Student: The target is a LysM domain-containing protein from an Anaerolineaceae bacterium, possibly just one domain of it: MLAGESLSSIAALYAINFNVLAEVNGKLPPDYAISIGEVLRIPLDAPAPTAGPTPTATALPPYNAPRLLVPADGAAVSQIDQTVALQWASVGLLRANEVYLITVEDVTANSAKRLEATTLTTRYIVTVEMKPFEAVPHVFKWKVVTARQTGVAGDGRTLYEPAGATSAERTFTWTGIGIVPTLTPAP

The starting binder has two helices and 66 residues: SPLRRRLRRQQERLMREAARMALAIYRKIEKEKKKKGMSKKTTQRARRRMRRLMRRVVKESIRVLQ

Folding the sequences together gives this model.
Amino acid sequence: MLAGESLSSIAALYAINFNVLAEVNGKLPPDYAISIGEVLRIPLDAPAPTAGPTPTATALPPYNAPRLLVPADGAAVSQIDQTVALQWASVGLLRANEVYLITVEDVTANSAKRLEATTLTTRYIVTVEMKPFEAVPHVFKWKVVTARQTGVAGDGRTLYEPAGATSAERTFTWTGIGIVPTLTPAP
Amino acid sequence: SPLRRRLRRQQERLMREAARMALAIYRKIEKEKKKKGMSKKTTQRARRRMRRLMRRVVKESIRVLQ
């Protein structure tokens, strides 16, 4: 094992099935940890699942940028709304290892408050966890791109790369309820 | 009561205006970021300023209702 290599890169290098490579070497999710200088068994009789031609010869056509539909750019979401529905137009049929990847960020929050999610449908519900607490408008930005699974991260998270053009970025504002002032006499 | 409905409509107007201002400030920051390549520090300071301004606007609208 050389520096800068991962189990995924080794499977790609030898054109072998990643899951078989992990199994024969006793590597487990989420991290599939390998060490520099570790000797790995390479199961040359376990070819990678059939992919088409090499990536340099033929690439699948990229999907168009998803057209964002709801909310309208700059829409003001009400203080009483506990969720925000995001909707976009389909780019067509996705392949089995492809999804929509949605990114939502509260750019007004003090600390980074960012959400990444995937879906096979053309809609996503931003839940109350992203709702601002304070009764001050927060600006949110969001975008959608088709994504193709490329592997699994060391923590077990699925890794994606873009499968097409990214949508235009849209914004909406969302205001929380805040603290309702209540005047109670002190004893 | 007619007065309470008037104050509610006024607060709704102020909240919509605050939302438009927040959006305008965000877009201005993004435009300058593209032109000048603003650092992460400068962007964070602008976001904090935007937040403080929005809190002031909201605070004043609550006071009008009380």

Where does it sit?

Tutor: Across the target's strands around V139 and T171, and neighboring loops that carry D73, V107 and E134 to P137. All the structures and outcomes here are computed, and none has experimental confirmation. We compare each design with the template, the best design so far.

Student: In the binder, L23 on helix 1 touches the target's G74 and T171, while R55 on helix 2 forms a salt bridge with E134 and touches V136. Is L23Q with R55F likely to strengthen binding?

Tutor: No, it is probably neutral, so the template stays. Q23 hydrogen-bonds to T171, and F55 lies against E134 and V136. These contacts may offset the lost salt bridges, at R55 and between the binder's R27 and the target's D73.

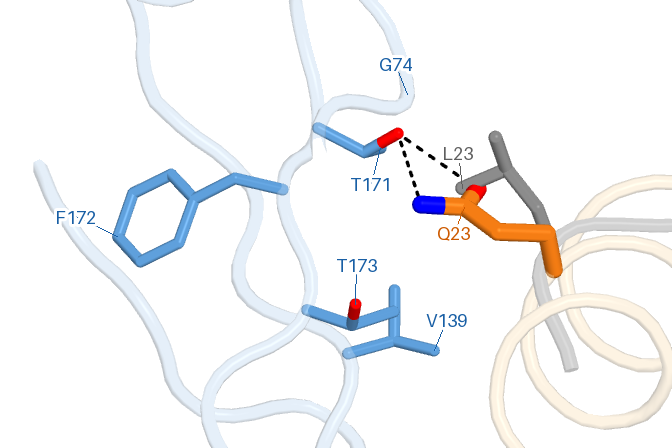
L23Q near the target's G74, T171 and T173, with the old side chain gray, the new one orange and target residues blue. Each close-up shows one of several predicted models, with close polar atoms joined by dashes; some don't hold up in repeat predictions, and the text doesn't count them.

Student: On helix 2, R47 pairs with the target's E105 and hydrogen-bonds to the V107 backbone, and R51 contacts T108 and N110. Could R47Q with R51I weaken the interaction?

Tutor: Unlikely; predicted binding stays similar, and neither is kept. Q47 retains the backbone hydrogen bond and I51 still touches T108, suggesting that these arginines' charges are dispensable.

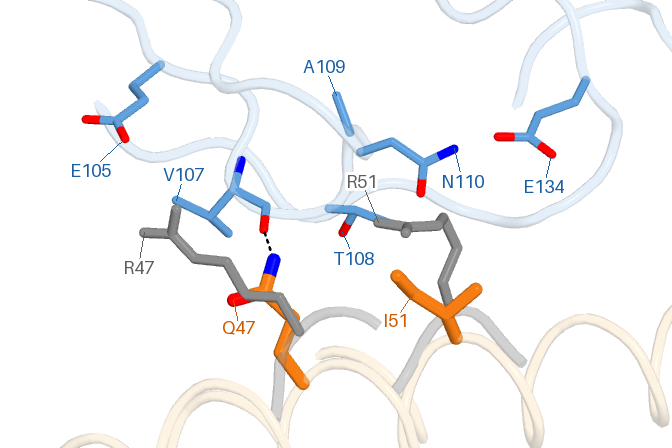
R47Q and R51I beside the target's E105, V107, T108 and N110.

Student: On helix 1, M15 grazes the target around P137, and A19 sits against P137 and T173. Do M15W and A19V push affinity up or down?

Tutor: Far down, by the prediction, and the binder cannot be placed reliably. Both add bulk, perhaps where the helix needs to lie close, but either could be responsible.

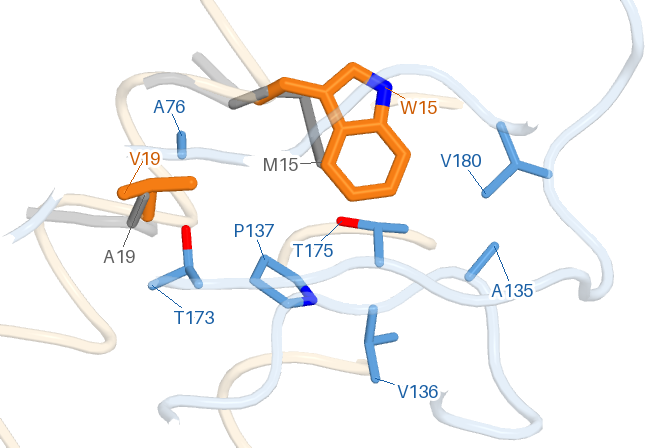
M15W and A19V near the target's A135, P137 and T173.

Student: The binder's R27 pairs with D73, and R51 hydrogen-bonds to N110. Is R27N with R51E likely to strengthen binding?

Tutor: No, it probably weakens it, and the binding mode becomes uncertain. Asparagine cannot form that salt bridge, and E51 might repel the target's E134.

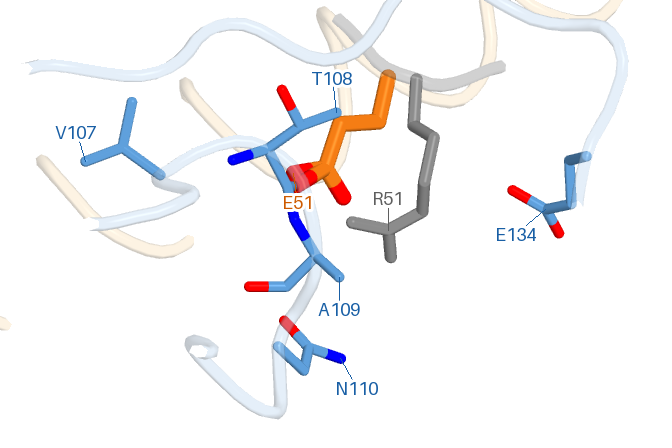
R51E beside the target's T108, N110 and E134.

Student: L23 rests against G74 and T171, and R51 against T108 and N110. Could L23I with R51H weaken the interaction?

Tutor: Unlikely; the prediction shows a large gain, and this becomes the template. I23 touches G74, V139 and T173, while H51 hydrogen-bonds to E134 and the A109 backbone. Branched isoleucine may fit the strands better, and compact histidine may suit the polar loops, though their contributions can't be separated.

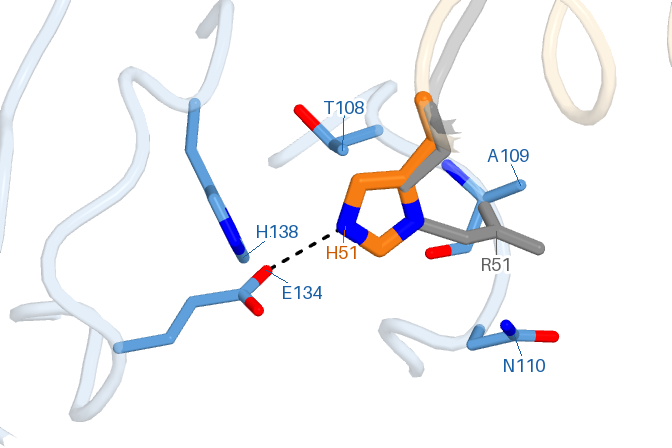
R51H among the target's T108, A109, N110 and E134.

Student: R47 now touches V107 and lies near the target's like-charged K141, and K59 on helix 2 touches V180 and L183. What is your opinion of R47E with K59M?

Tutor: Predicted affinity falls sharply. M59 extends its contacts to P181 and T182, but E47 leaves V107 for A109, and the binder's H51 loses its hold on A109. Reversing the charge yields no salt bridge with K141, and the disturbed loop contacts may explain the loss.

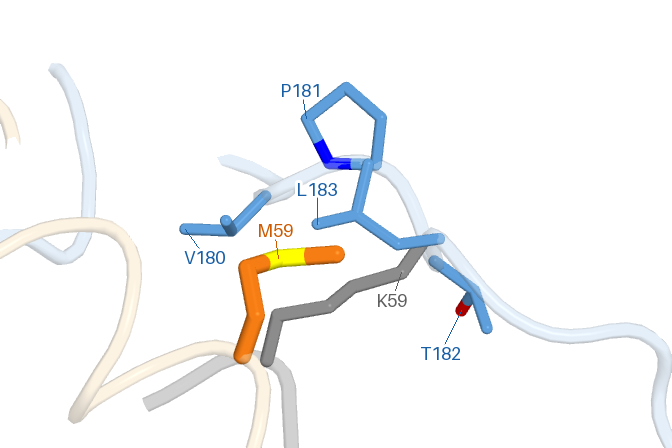
K59M along the target's V180, P181, T182 and L183.

Student: I23 contacts G74, V139 and T173, and R47 contacts V107. Is I23H with R47W likely to strengthen binding?

Tutor: No, it probably weakens it. H23 hydrogen-bonds to T171 but gives up V139 and T173. W47 still touches V107, while H51 loses A109. A polar ring may replace isoleucine's nonpolar fit poorly, or tryptophan may be too bulky.

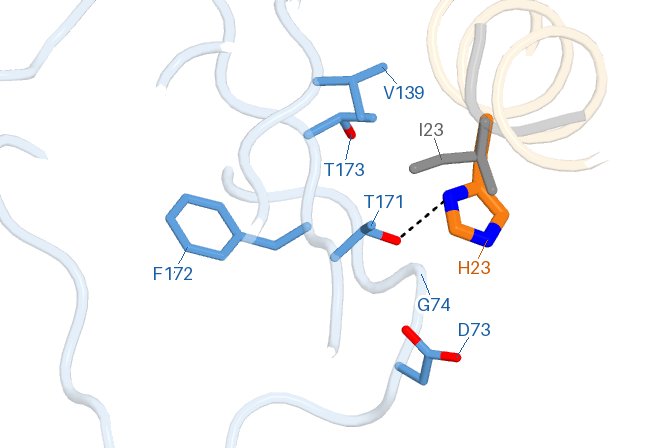
I23H near the target's G74, V139, T171 and T173.

Student: A22 on helix 1 only brushes V139, and Q44 on helix 2 has no lasting target contact. Could A22E with Q44M weaken the interaction?

Tutor: Yes, the model weakens it greatly and finds no dependable arrangement. A22E is the likelier cause, since it would press a larger, charged group toward a nonpolar valine.

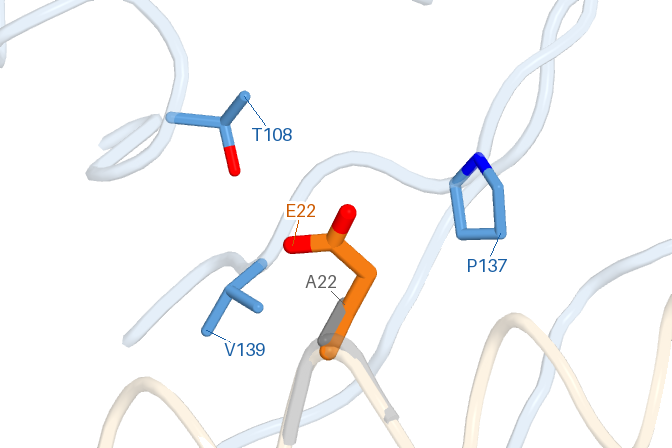
A22E facing the target's T108, P137 and V139.

Student: Neither K31 on helix 1 nor I62 on helix 2 consistently touches the target. Do K31R and I62L push affinity up or down?

Tutor: Up, according to the prediction, and both enter the template. Neither new residue makes a steady contact here, so the contacts don't explain the gain. Leucine does generally favor helices more than isoleucine.

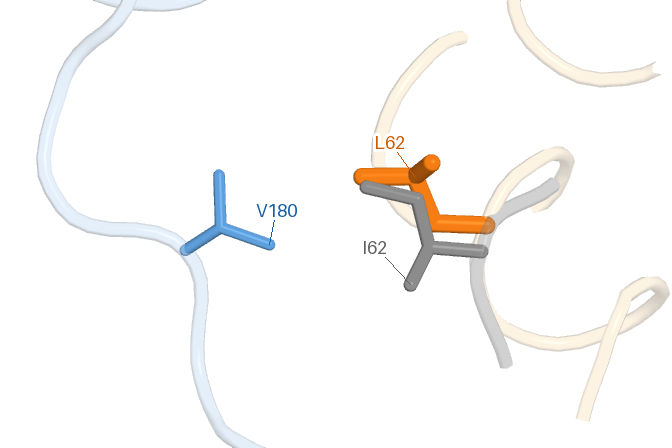
I62L near the target's V180.

Student: On helix 1, A18 touches P137, and A19 touches P137 and T173. Is A18E with A19V likely to strengthen binding?

Tutor: No, it is predicted to be much weaker, with no trustworthy placement. Both designs containing A19V fare this way, which suggests little room there, although a charge beside P137 could also hurt.

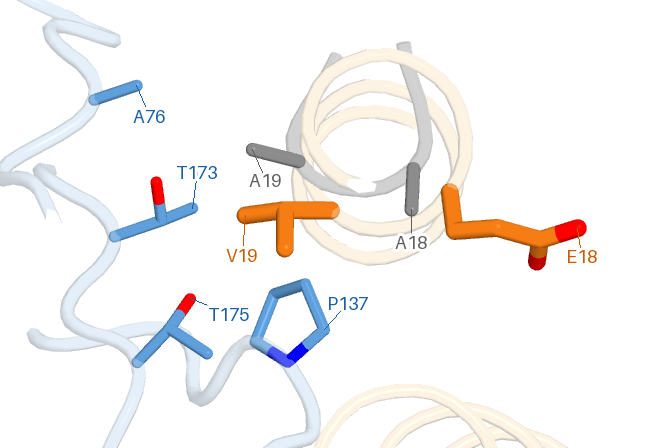
A18E and A19V near the target's P137 and T173, with the variant overlaid on the template's pose.

Student: Y26 on helix 1 lies across V107, V139 and T171, and R55 contacts E134 and V136. Could Y26R with R55I weaken the interaction?

Tutor: Yes, predicted binding drops steeply, and the binder sits differently. R26 hydrogen-bonds to the backbone of V107 and A109, and I55 keeps only V136. Since an earlier design tolerates losing R55, I suspect the missing aromatic ring over the valines.

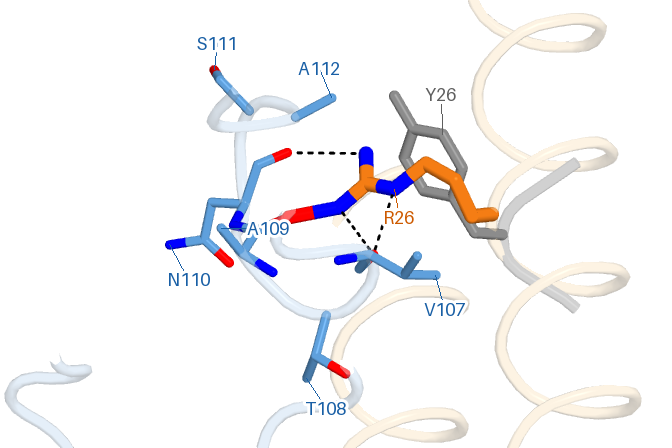
Y26R near the target's V107, T108 and A109, with the template overlaid on the variant's pose.

Student: M50 on helix 2 lightly touches V107 and T108, and R55 pairs with E134. Which way do M50L and R55H push affinity?

Tutor: Down, in the model. L50 only skims T108 and V139, and H55 replaces the salt bridge with a hydrogen bond. That might cost something, but phenylalanine was tolerated at 55 alongside L23Q, so losing flexible methionine may matter too.

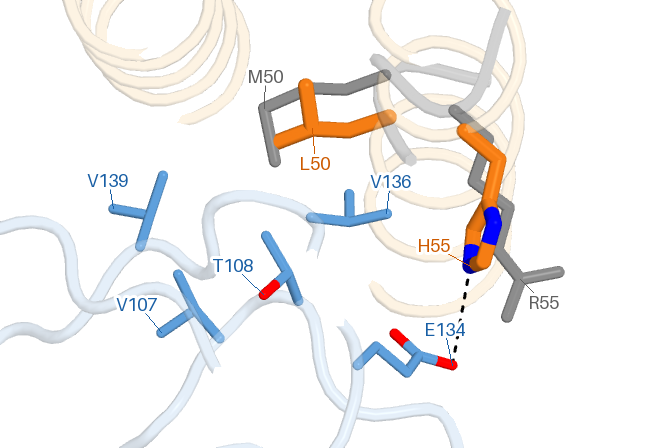
M50L and R55H beside the target's T108, E134, V136 and V139.

Student: E17 on helix 1 makes no steady target contact, and R47 touches V107 near K141. Is E17L with R47Y likely to strengthen binding?

Tutor: Yes, likely, and the template takes both. Y47 keeps V107 without a positive charge near K141, M50 now reaches V139, and H51 settles against E134. L17 stays clear of the target. Tyrosine's size may suit this spot, since the tryptophan design also removed the charge yet fared worse, but each came with another mutation.

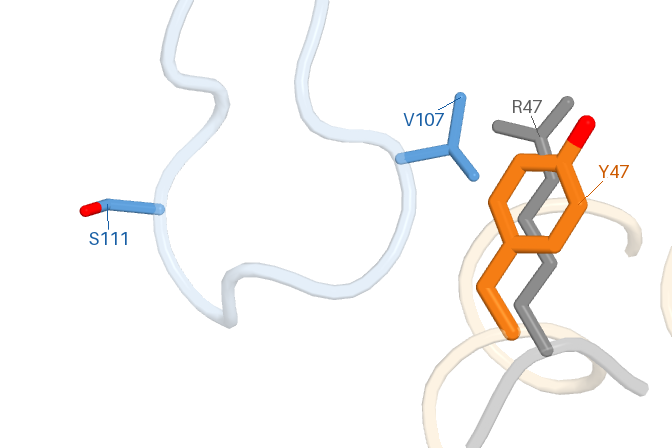
R47Y beside the target's V107 and S111.

Student: R27 pairs with D73, and H51 now hydrogen-bonds to E134 and the T108 backbone. Could R27Y with H51T weaken the interaction?

Tutor: Yes, it likely does. Y27 hydrogen-bonds to D73 and T171 but supplies no charge. T51 keeps T108 and loses E134, perhaps being too short, and M50 slips off V139. Any of these losses could contribute.

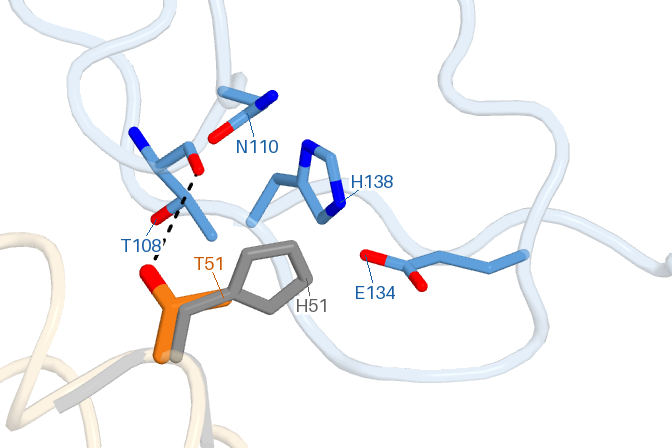
H51T near the target's T108, N110 and E134.

Student: M38 in the binder's loop and K41 on helix 2 have no regular target contacts. Do M38L and K41A push affinity up or down?

Tutor: Neither direction, the prediction suggests, so the template is unchanged. Both new side chains remain away from the target, which probably explains it.

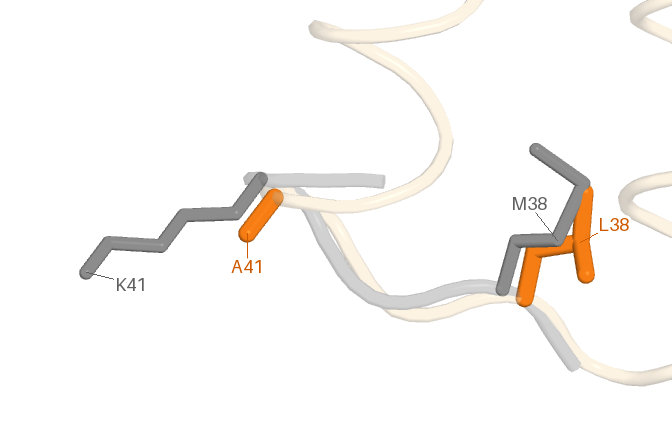
M38L and K41A, with no target residue near enough to draw.

Student: A18 touches P137, and V57 on helix 2 has no stable target contact. Is A18I with V57L likely to strengthen binding?

Tutor: No, it is probably neutral, and neither is kept. I18 still touches P137, and L57 adds no contact. Position 18 apparently has room for a larger nonpolar residue.

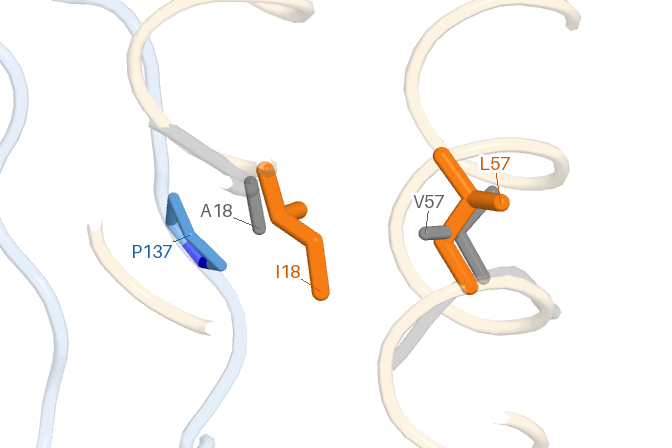
A18I and V57L, with the target's P137.

Student: Which design is best overall?

Tutor: The one carrying E17L, L23I, K31R, R47Y, R51H and I62L: SPLRRRLRRQQERLMRLAARMAIAIYRKIEREKKKKGMSKKTTQRAYRRMHRLMRRVVKESLRVLQ

Its predicted binding is far better than the start's, with a confidently modelled interface in which L62 also reaches the target's V180.

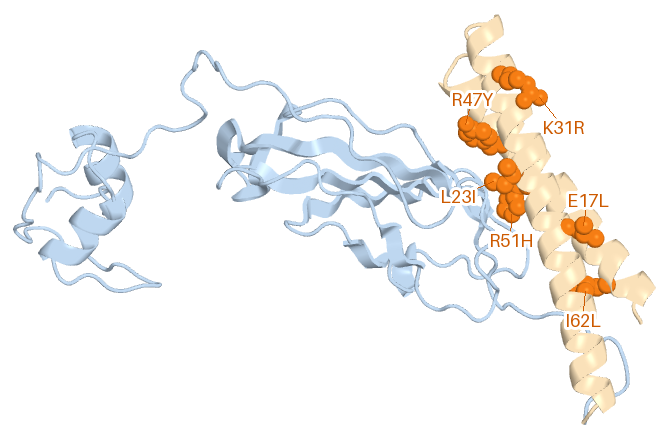
The final complex, with the target pale blue, the binder pale orange and side chains that differ from the start as orange spheres.

Student: So what does this target want from a binder?

Tutor: On helix 1, the predictions favor small residues at 19 and 22, facing P137, T173 and V139, and a nonpolar one at 18. They favor isoleucine at 23 and tyrosine at 26 over the surface around V139, with R27 paired to D73.

On helix 2, they favor tyrosine at 47 against V107, methionine at 50 by V139, and histidine at 51 bridging T108 and E134. R55 pairs with E134, though it seems more replaceable, and V58 and L62 add nonpolar contact with V136 and V180.

They disfavor designs with valine at 19, arginine at 26, or glutamate at 18, 22, 47 or 51. Because the mutations come in pairs, each single-position preference remains an inference.